Researcher: The target is the glycine cleavage system H protein: MSLPQDLLYSKEHEWVKQEDGKLRIGITDFAQDELGDIVFVELPEIGEELKVDDPFGSVESVKTVSELYAPVSGKVVEINDDLEDSPEYVNESPYEKAWMIVIEPSDEKELEELLSAENYEAFIQD

The starting nanobody is: EVQLVESGGGLVQPGGSLRLSCAASGFTFSKYLMYWVRQAPGKGLEWVATISSKGSRTYYVDSVKGRFTISRDNAKKSLYLQMNSLRAEDTAVYYCARSKPSSGFFIGDRGEGLYRGQGTLVTVSS

Folding the sequences together gives this model.
């Protein structure tokens, strides 16, 4: 699966899409491939305040459970309820169906610390 | 600053029980997966149990299933491990642990990439 060029990426393998002053967040194709088959996704409550690097949820695969980290500080305004019944969307459609949260960012300068697709691709080839 | 303080260890006979506690501070406890890991004398770290941030899901290494119960109280910022039917091979220093953002997705069965407390010694001996 090719890496979307219009997204920003964290070193914790979250992607960020800027949408009308809000940020849509999920995990990358690299991340789901490393984790294996996802069987459960835990997401935060709407209204929860996050600081950069806070966990916002977790994913459970058949191999392990891992935390999901906030790439940017903000307030949770949407969650993807489909992932409760269909966690496999994380494996099948990480950039489309399996978006996880939408936040209102509280410090837009934090976006400057995220990686471009090119820099993220270089980061993960190690 | 992140602090994790374990307590409740001691000397116990085979078949006995202990309850370990961990007091957490310096971070938003309720957002994190929490772990118990242990280190037997002369051995590496072994993952023992994990509990989800809301407490709804628990995971155990096979050798402790049915004997150990991990729990948490988010209001008290406390993590617990109830250990029943203890065996000599459970002798170890037990650590309360929290993940770090830069540790990657796979915490691993060795507990690497975790913030840990100082540990509490459990000795199971006649």
């Amino acid at each position: 699966m090719s890496l979307p060029q219009d997204l920003l990426y964290s070193k914790e393998h979250e992607w960020v899409k800027q949408e009308d002053g809000k940020l849509r967040i999920g995990i990358t194709d690299f991340a789901q491939d490393e984790l294996g088959d996802i069987v459960f996704v835990e997401l935060p409550e709407i209204g929860e305040e996050l600081k950069v690097d806070d966990p916002f949820g977790s994913v459970e695969s058949v191999k392990t459970v891992s935390e999901l980290y906030a790439p940017v500080s903000g307030k949770v305004v949407e969650i993807n309820d489909d992932l409760e019944d269909s966690p496999e969307y994380v494996n099948e459609s990480p950039y489309e169906k399996a978006w996880m949260i939408v936040i209102e960012p509280s410090d837009e300068k934090e976006l400057e610390e995220l990686l471009s697709a090119e820099n993220y691709e270089a980061f993960i080839q190690d | 600053e992140v602090q994790l303080v374990e307590s409740g260890g001691g000397l116990v006979q085979p078949g006995g029980s202990l309850r370990l506690s961990c007091a957490a501070s310096g971070f938003t406890f309720s957002k994190y997966l929490m772990y118990w890991v242990r280190q037997a004398p002369g051995k590496g770290l072994e993952w023992v149990a994990t509990i989800s941030s809301k407490g709804s899901r628990t995971y155990y290494v096979d050798s402790v299933k049915g004997r150990f119960t991990i729990s948490r109280d988010n209001a008290k910022k406390s993590l617990y491990l109830q250990m029943n039917s203890l065996r000599a091979e459970d002798t170890a220093v037990y650590y309360c642990a929290r993940s770090k953002p830069s540790s990657g997705f796979f915490i691993g069965d060795r507990g690497e990439g975790l913030y840990r407390g100082q540990g509490t010694l459990v000795t199971v001996s006649s």

Modeller: All structures and binding changes here are computed predictions, not measurements.

Researcher: Numbering each chain sequentially, what does L33T+K100R do to the nanobody in the first round?

Modeller: It is predicted to diminish binding. In the starting parent, binder Leu33 rests against target Glu67 and hydrogen-bonds to it through the backbone, while binder Lys100's backbone bonds to target Tyr69. The variant has no reliable pose, so contacts cannot show which swap is responsible.

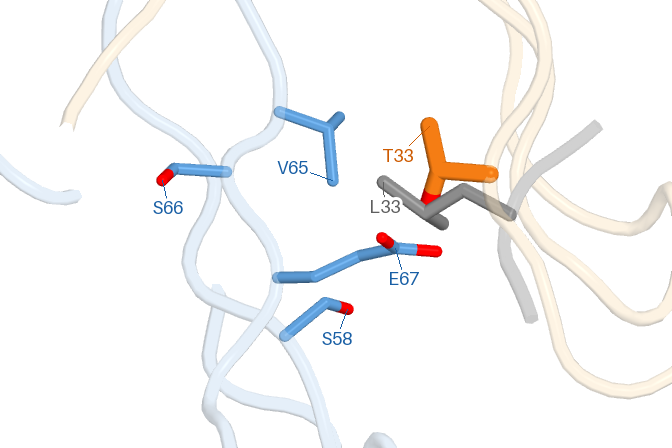
L33T near target Ser58, Val65 and Glu67, with the old side chain gray, the new one orange and target residues blue. Each close-up shows one of several predicted models, with close polar atoms joined by dashes; the text counts only contacts that most of the models share.

Researcher: What about K31E, in CDR1?

Modeller: Predicted affinity falls sharply. Binder Lys31 forms a salt bridge with target Asp54, touches Glu48 and bonds to the backbone of Glu49. The variant cannot be placed with confidence, but a glutamate would probably be repelled by this acidic patch.

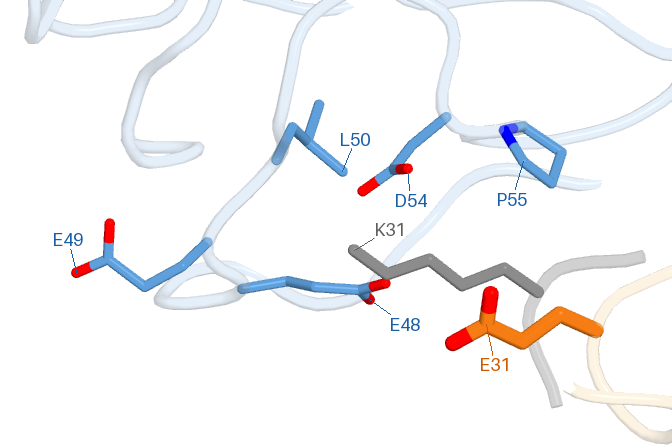
K31E beside target Glu48, Glu49 and Asp54.

Researcher: And L33F+S99T?

Modeller: That comes out far behind in the prediction, so the parent stays. Both binder positions meet target Glu67, and Ser99 also hydrogen-bonds to target Tyr69. Larger side chains may crowd this spot, though there is no dependable pose to confirm it.

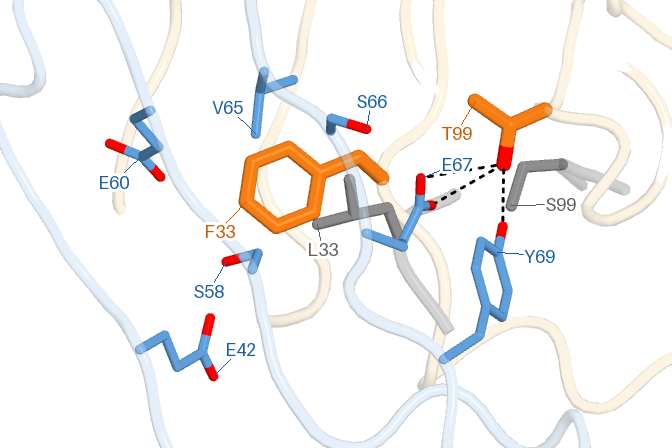
L33F+S99T with target Val65, Glu67 and Tyr69.

Researcher: How does S52N, in CDR2, fare?

Modeller: It is predicted to boost binding and becomes the parent. Serine only grazes target Glu42, whereas the longer asparagine lies against it and hydrogen-bonds to it, a plausible source of the gain. Binder Ser53 also gains a bond to Glu42, and binder Ser102 a backbone bond to target Glu12, although binder Phe106 leaves target Thr64.

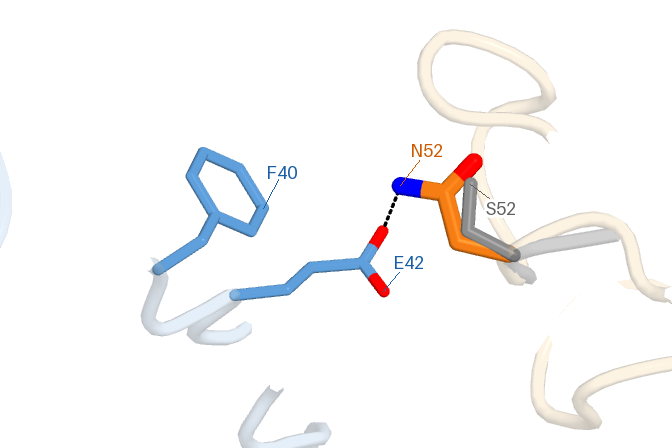
S52N next to target Phe40 and Glu42.

Researcher: What happens with N52S+S99L?

Modeller: Predicted affinity falls. Restoring serine gives up the hydrogen bonds just gained, while leucine in CDR3 lacks the hydroxyl to bond with target Glu67 and Tyr69. Binder Phe106 settles onto target Lys63 and Thr64, apparently without compensating. Either swap could contribute.

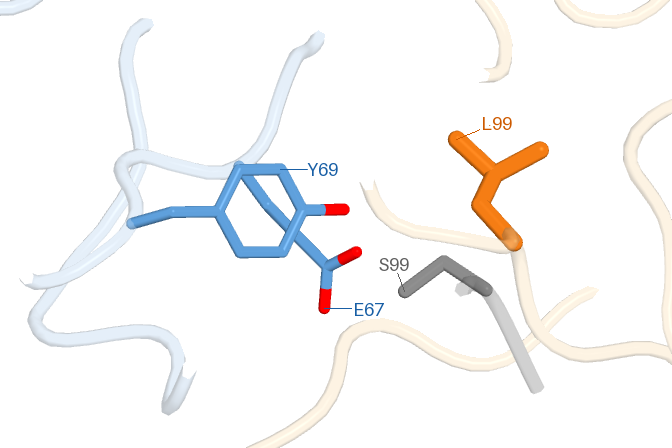
S99L facing target Glu67 and Tyr69.

Researcher: What does G108Q do?

Modeller: It comes out ahead in the prediction and is carried forward. Neither residue at this CDR3 position touches the target consistently. Nearby binder Phe106 gains contact with target Lys63 and Thr64, so the effect may be indirect, through the loop's shape.

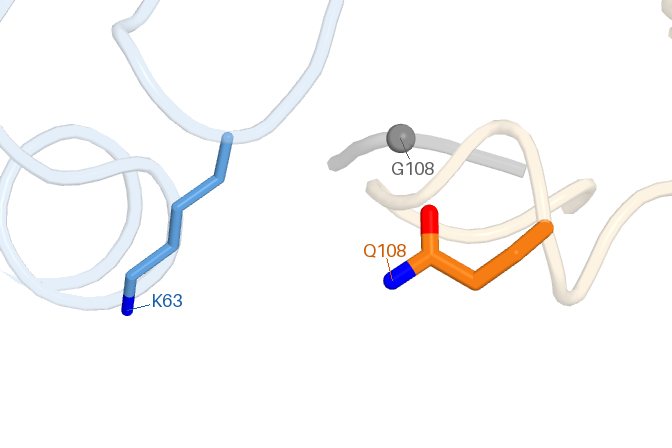
G108Q near target Lys63, with the old binder laid onto the new pose.

Researcher: And L33P+F106N?

Modeller: The pair is predicted to diminish binding greatly. In this parent, binder Leu33 touches target Ser58, Val65, Ser66 and Glu67. Proline touches only Glu67 and, having no backbone NH, loses the hydrogen bond to it. Binder Asn106 loses the ring's contacts with target Lys63 and Thr64. Both losses may matter.

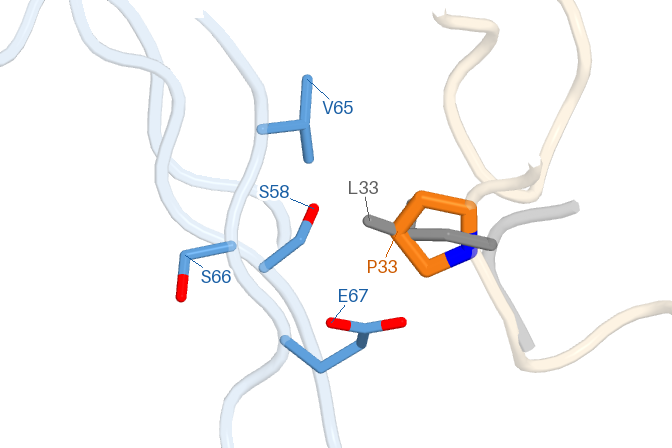
L33P against target Ser58, Val65, Ser66 and Glu67.

Researcher: What about S102G+G111V, both in CDR3?

Modeller: Predicted affinity rises, making this the parent. Binder Gly102 keeps the backbone bond to target Glu12, and position 111 has no lasting contact before or after. Elsewhere, binder Lys31 gains contact with target Glu48, and binder Lys54 a backbone bond to target Glu42. The swapped residues' own contacts don't explain the gain.

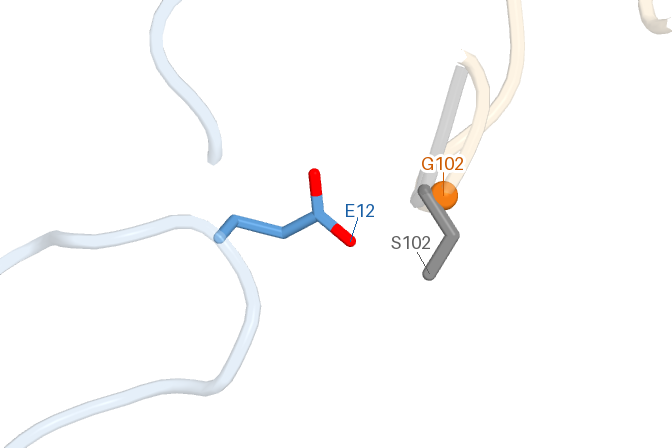
S102G beside target Glu12.

Researcher: How does the round with S99R go?

Modeller: It comes out behind in the prediction. Serine's hydrogen bonds to target Glu67 and Tyr69 vanish, and arginine merely brushes them, despite its charge complementing Glu67. Binder Lys100 also loses its backbone bond to Tyr69. The site seems to need a short side chain.

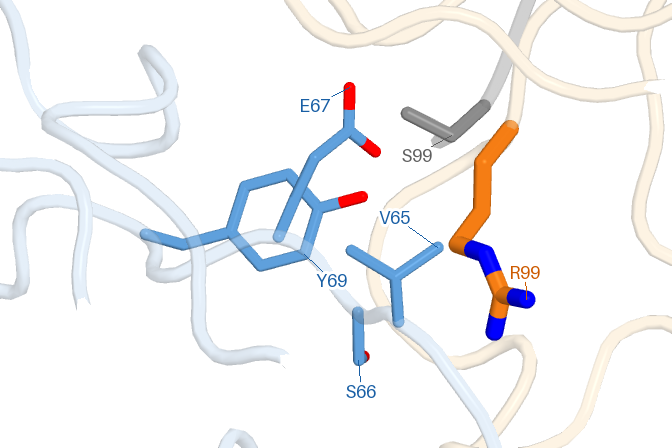
S99R near target Val65, Ser66, Glu67 and Tyr69.

Researcher: What comes of L33W+F106W?

Modeller: Predicted affinity falls. Binder Trp33 keeps leucine's packing partners but loses the backbone bond to target Glu67, and binder Trp106 holds target Lys63 but not Thr64. Some CDR2 contacts with target Glu42 go too, suggesting that the added bulk shifts the fit.

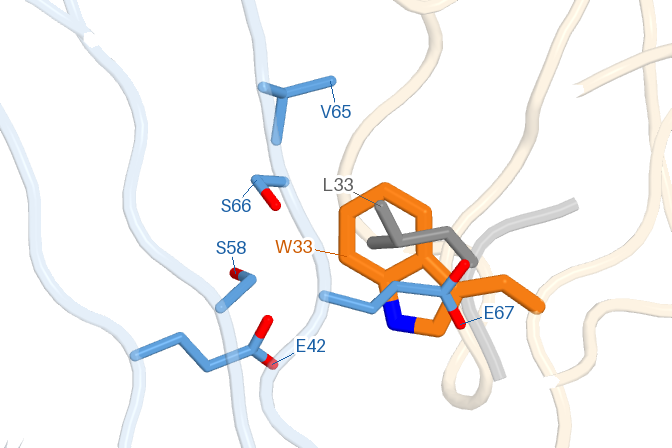
L33W among target Glu42, Ser58, Val65 and Glu67.

Researcher: And S53D+F105L?

Modeller: This is predicted to diminish binding. Binder Asp53 replaces a hydrogen bond to target Glu42 with a nearby like charge. Binder Phe105 nestles among target His13, Phe30, Ala31, Glu34 and Leu35; the smaller leucine loses Phe30, Leu35 and a backbone bond to target Thr64. Repulsion and looser packing are both plausible causes.

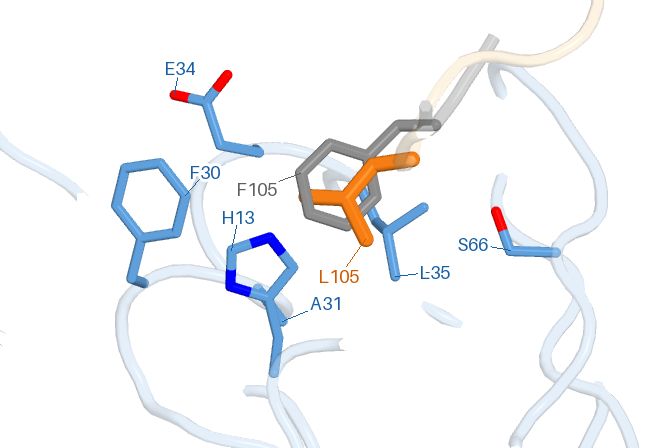
F105L with target His13, Phe30, Ala31, Glu34 and Leu35.

Researcher: What does S30R+Q108G give?

Modeller: It comes out ahead in the prediction and becomes the parent. Binder Ser30 has no stable partner, but arginine forms a salt bridge with target Glu48, as binder Lys31 now does too. Position 108 still makes no regular contact. Extra positive charge by the acidic patch may help, though this round doesn't separate the swaps.

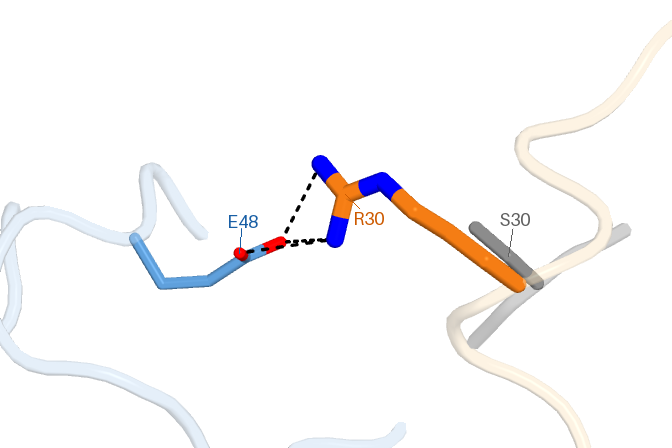
S30R beside target Glu48.

Researcher: How about S53M+F105L?

Modeller: Predicted affinity is about level, and the parent stays. Binder Met53 loses serine's side-chain bond to target Glu42 but keeps the backbone bond and lies against target Glu42, Phe56 and Gly57. Binder Leu105 retains only target His13 and Glu34, while binder Tyr35 and Arg110 gain polar contacts with target Glu67. Gains may offset losses. This hints that aspartate hurts in the earlier F105L pairing, although the parents differ.

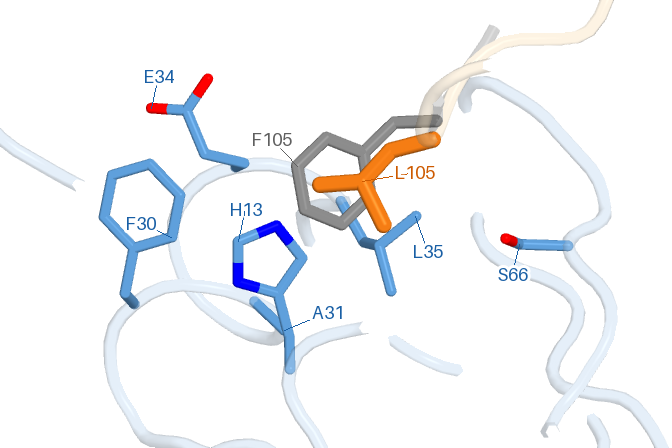
F105L near target His13, Phe30, Glu34 and Ser66.

Researcher: What about L33H?

Modeller: Predicted affinity falls. Histidine keeps both the packing and the backbone bond with target Glu67, but loses target Ser58 and Val65. Binder Ser53 and Lys54 also lose their backbone bonds to target Glu42. This lone swap suggests that leucine's nonpolar, branched shape suits the strand surface better than a polar ring.

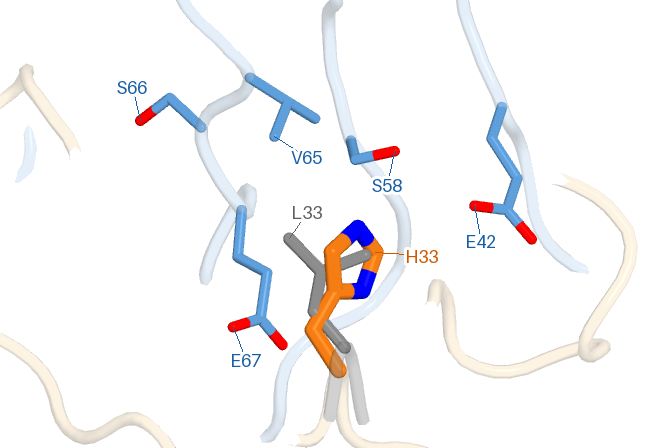
L33H with target Glu42, Ser58, Val65 and Glu67.

Researcher: And K31N+R57Y?

Modeller: It lands far behind in the prediction. Binder Asn31 makes a hydrogen bond to target Glu48 in place of lysine's salt bridges to Glu48 and Asp54. Binder Tyr57 still leans on target Phe40 but cannot form arginine's salt bridge to target Glu60. Removing positive charge against such an acidic surface is the likely cost, with each swap's share unknown.

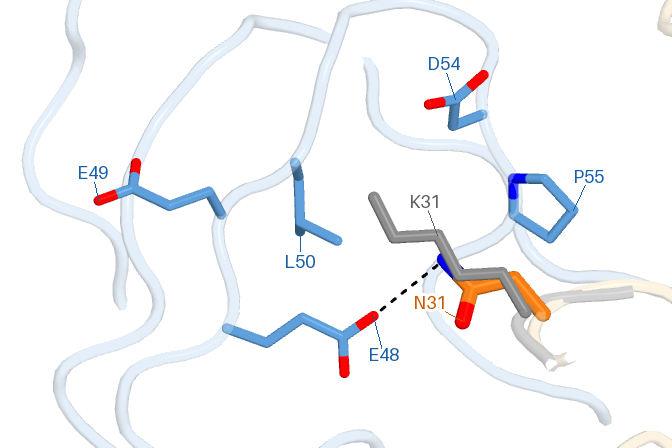
K31N beside target Glu48, Glu49 and Asp54.

Researcher: What happens with L33R+K100R?

Modeller: Predicted affinity falls steeply. Binder Arg33 actually gains a hydrogen bond to target Ser58 and a salt bridge to Glu60, and binder Arg100 keeps the backbone bond to target Tyr69. However, backbone bonds from binder Ser53 and Lys54 to target Glu42, and from binder Phe105 to target Ser66, disappear. Attractive local contacts may come at the expense of the wider fit.

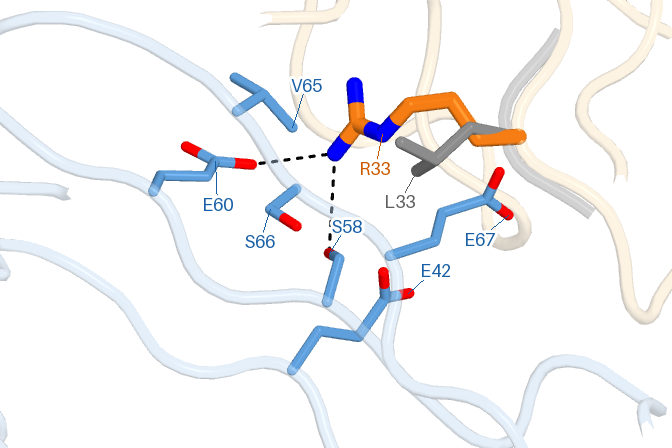
L33R among target Ser58, Glu60, Val65 and Glu67.

Researcher: How does R30K fare?

Modeller: Predicted binding is essentially unchanged, so the parent is kept. Lysine makes no persistent contact, and both binder positions 30 and 31 lose their salt bridges to target Glu48. Those particular bridges therefore seem dispensable; positive charge nearby may be enough.

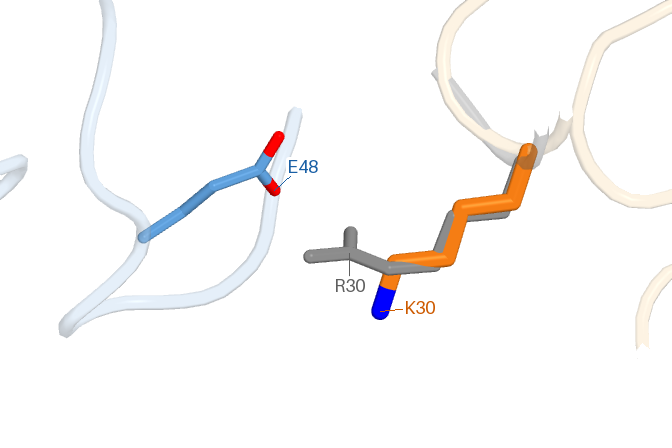
R30K next to target Glu48.

Researcher: Which design is best overall?

Modeller: The one carrying S30R+S52N+S102G+G111V, which has a confidently modelled interface and comes out far ahead of the start in the prediction: EVQLVESGGGLVQPGGSLRLSCAASGFTFRKYLMYWVRQAPGKGLEWVATINSKGSRTYYVDSVKGRFTISRDNAKKSLYLQMNSLRAEDTAVYYCARSKPGSGFFIGDRVEGLYRGQGTLVTVSS

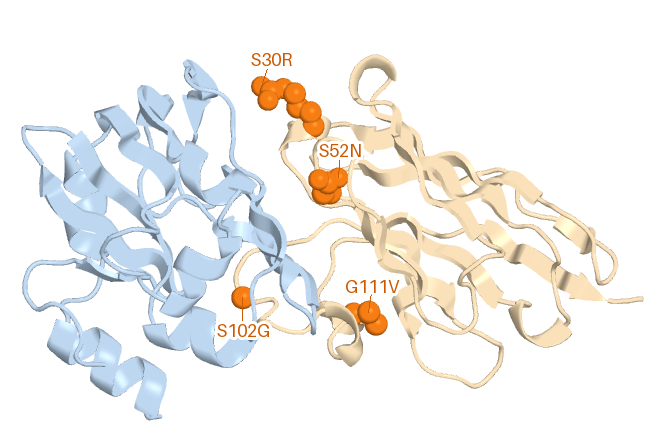
The whole final complex, with the target pale blue, the binder pale orange and side chains that differ from the start as orange spheres.

Researcher: What does this target want from a binder?

Modeller: The predictions favor positive charge facing its acidic patches: binder Lys31 at target Asp54, probably Arg57 at target Glu60, and either arginine or lysine at binder position 30. They also favor neutral hydrogen-bonding side chains of suitable reach, with binder Asn52 at target Glu42 and a small Ser99 at target Glu67 and Tyr69.

For packing, they favor binder Leu33 against target Ser58, Val65 and Glu67; every variant replacing it falls behind. The best design also keeps Phe105 against the target's helix and Phe106 by target Lys63 and Thr64, though neither is tested alone, and Leu105 is tolerated alongside Met53.

The predictions argue against an acid at binder position 31 and probably 53, long side chains at 99, and new contacts that cost the backbone hydrogen bonds elsewhere in the interface.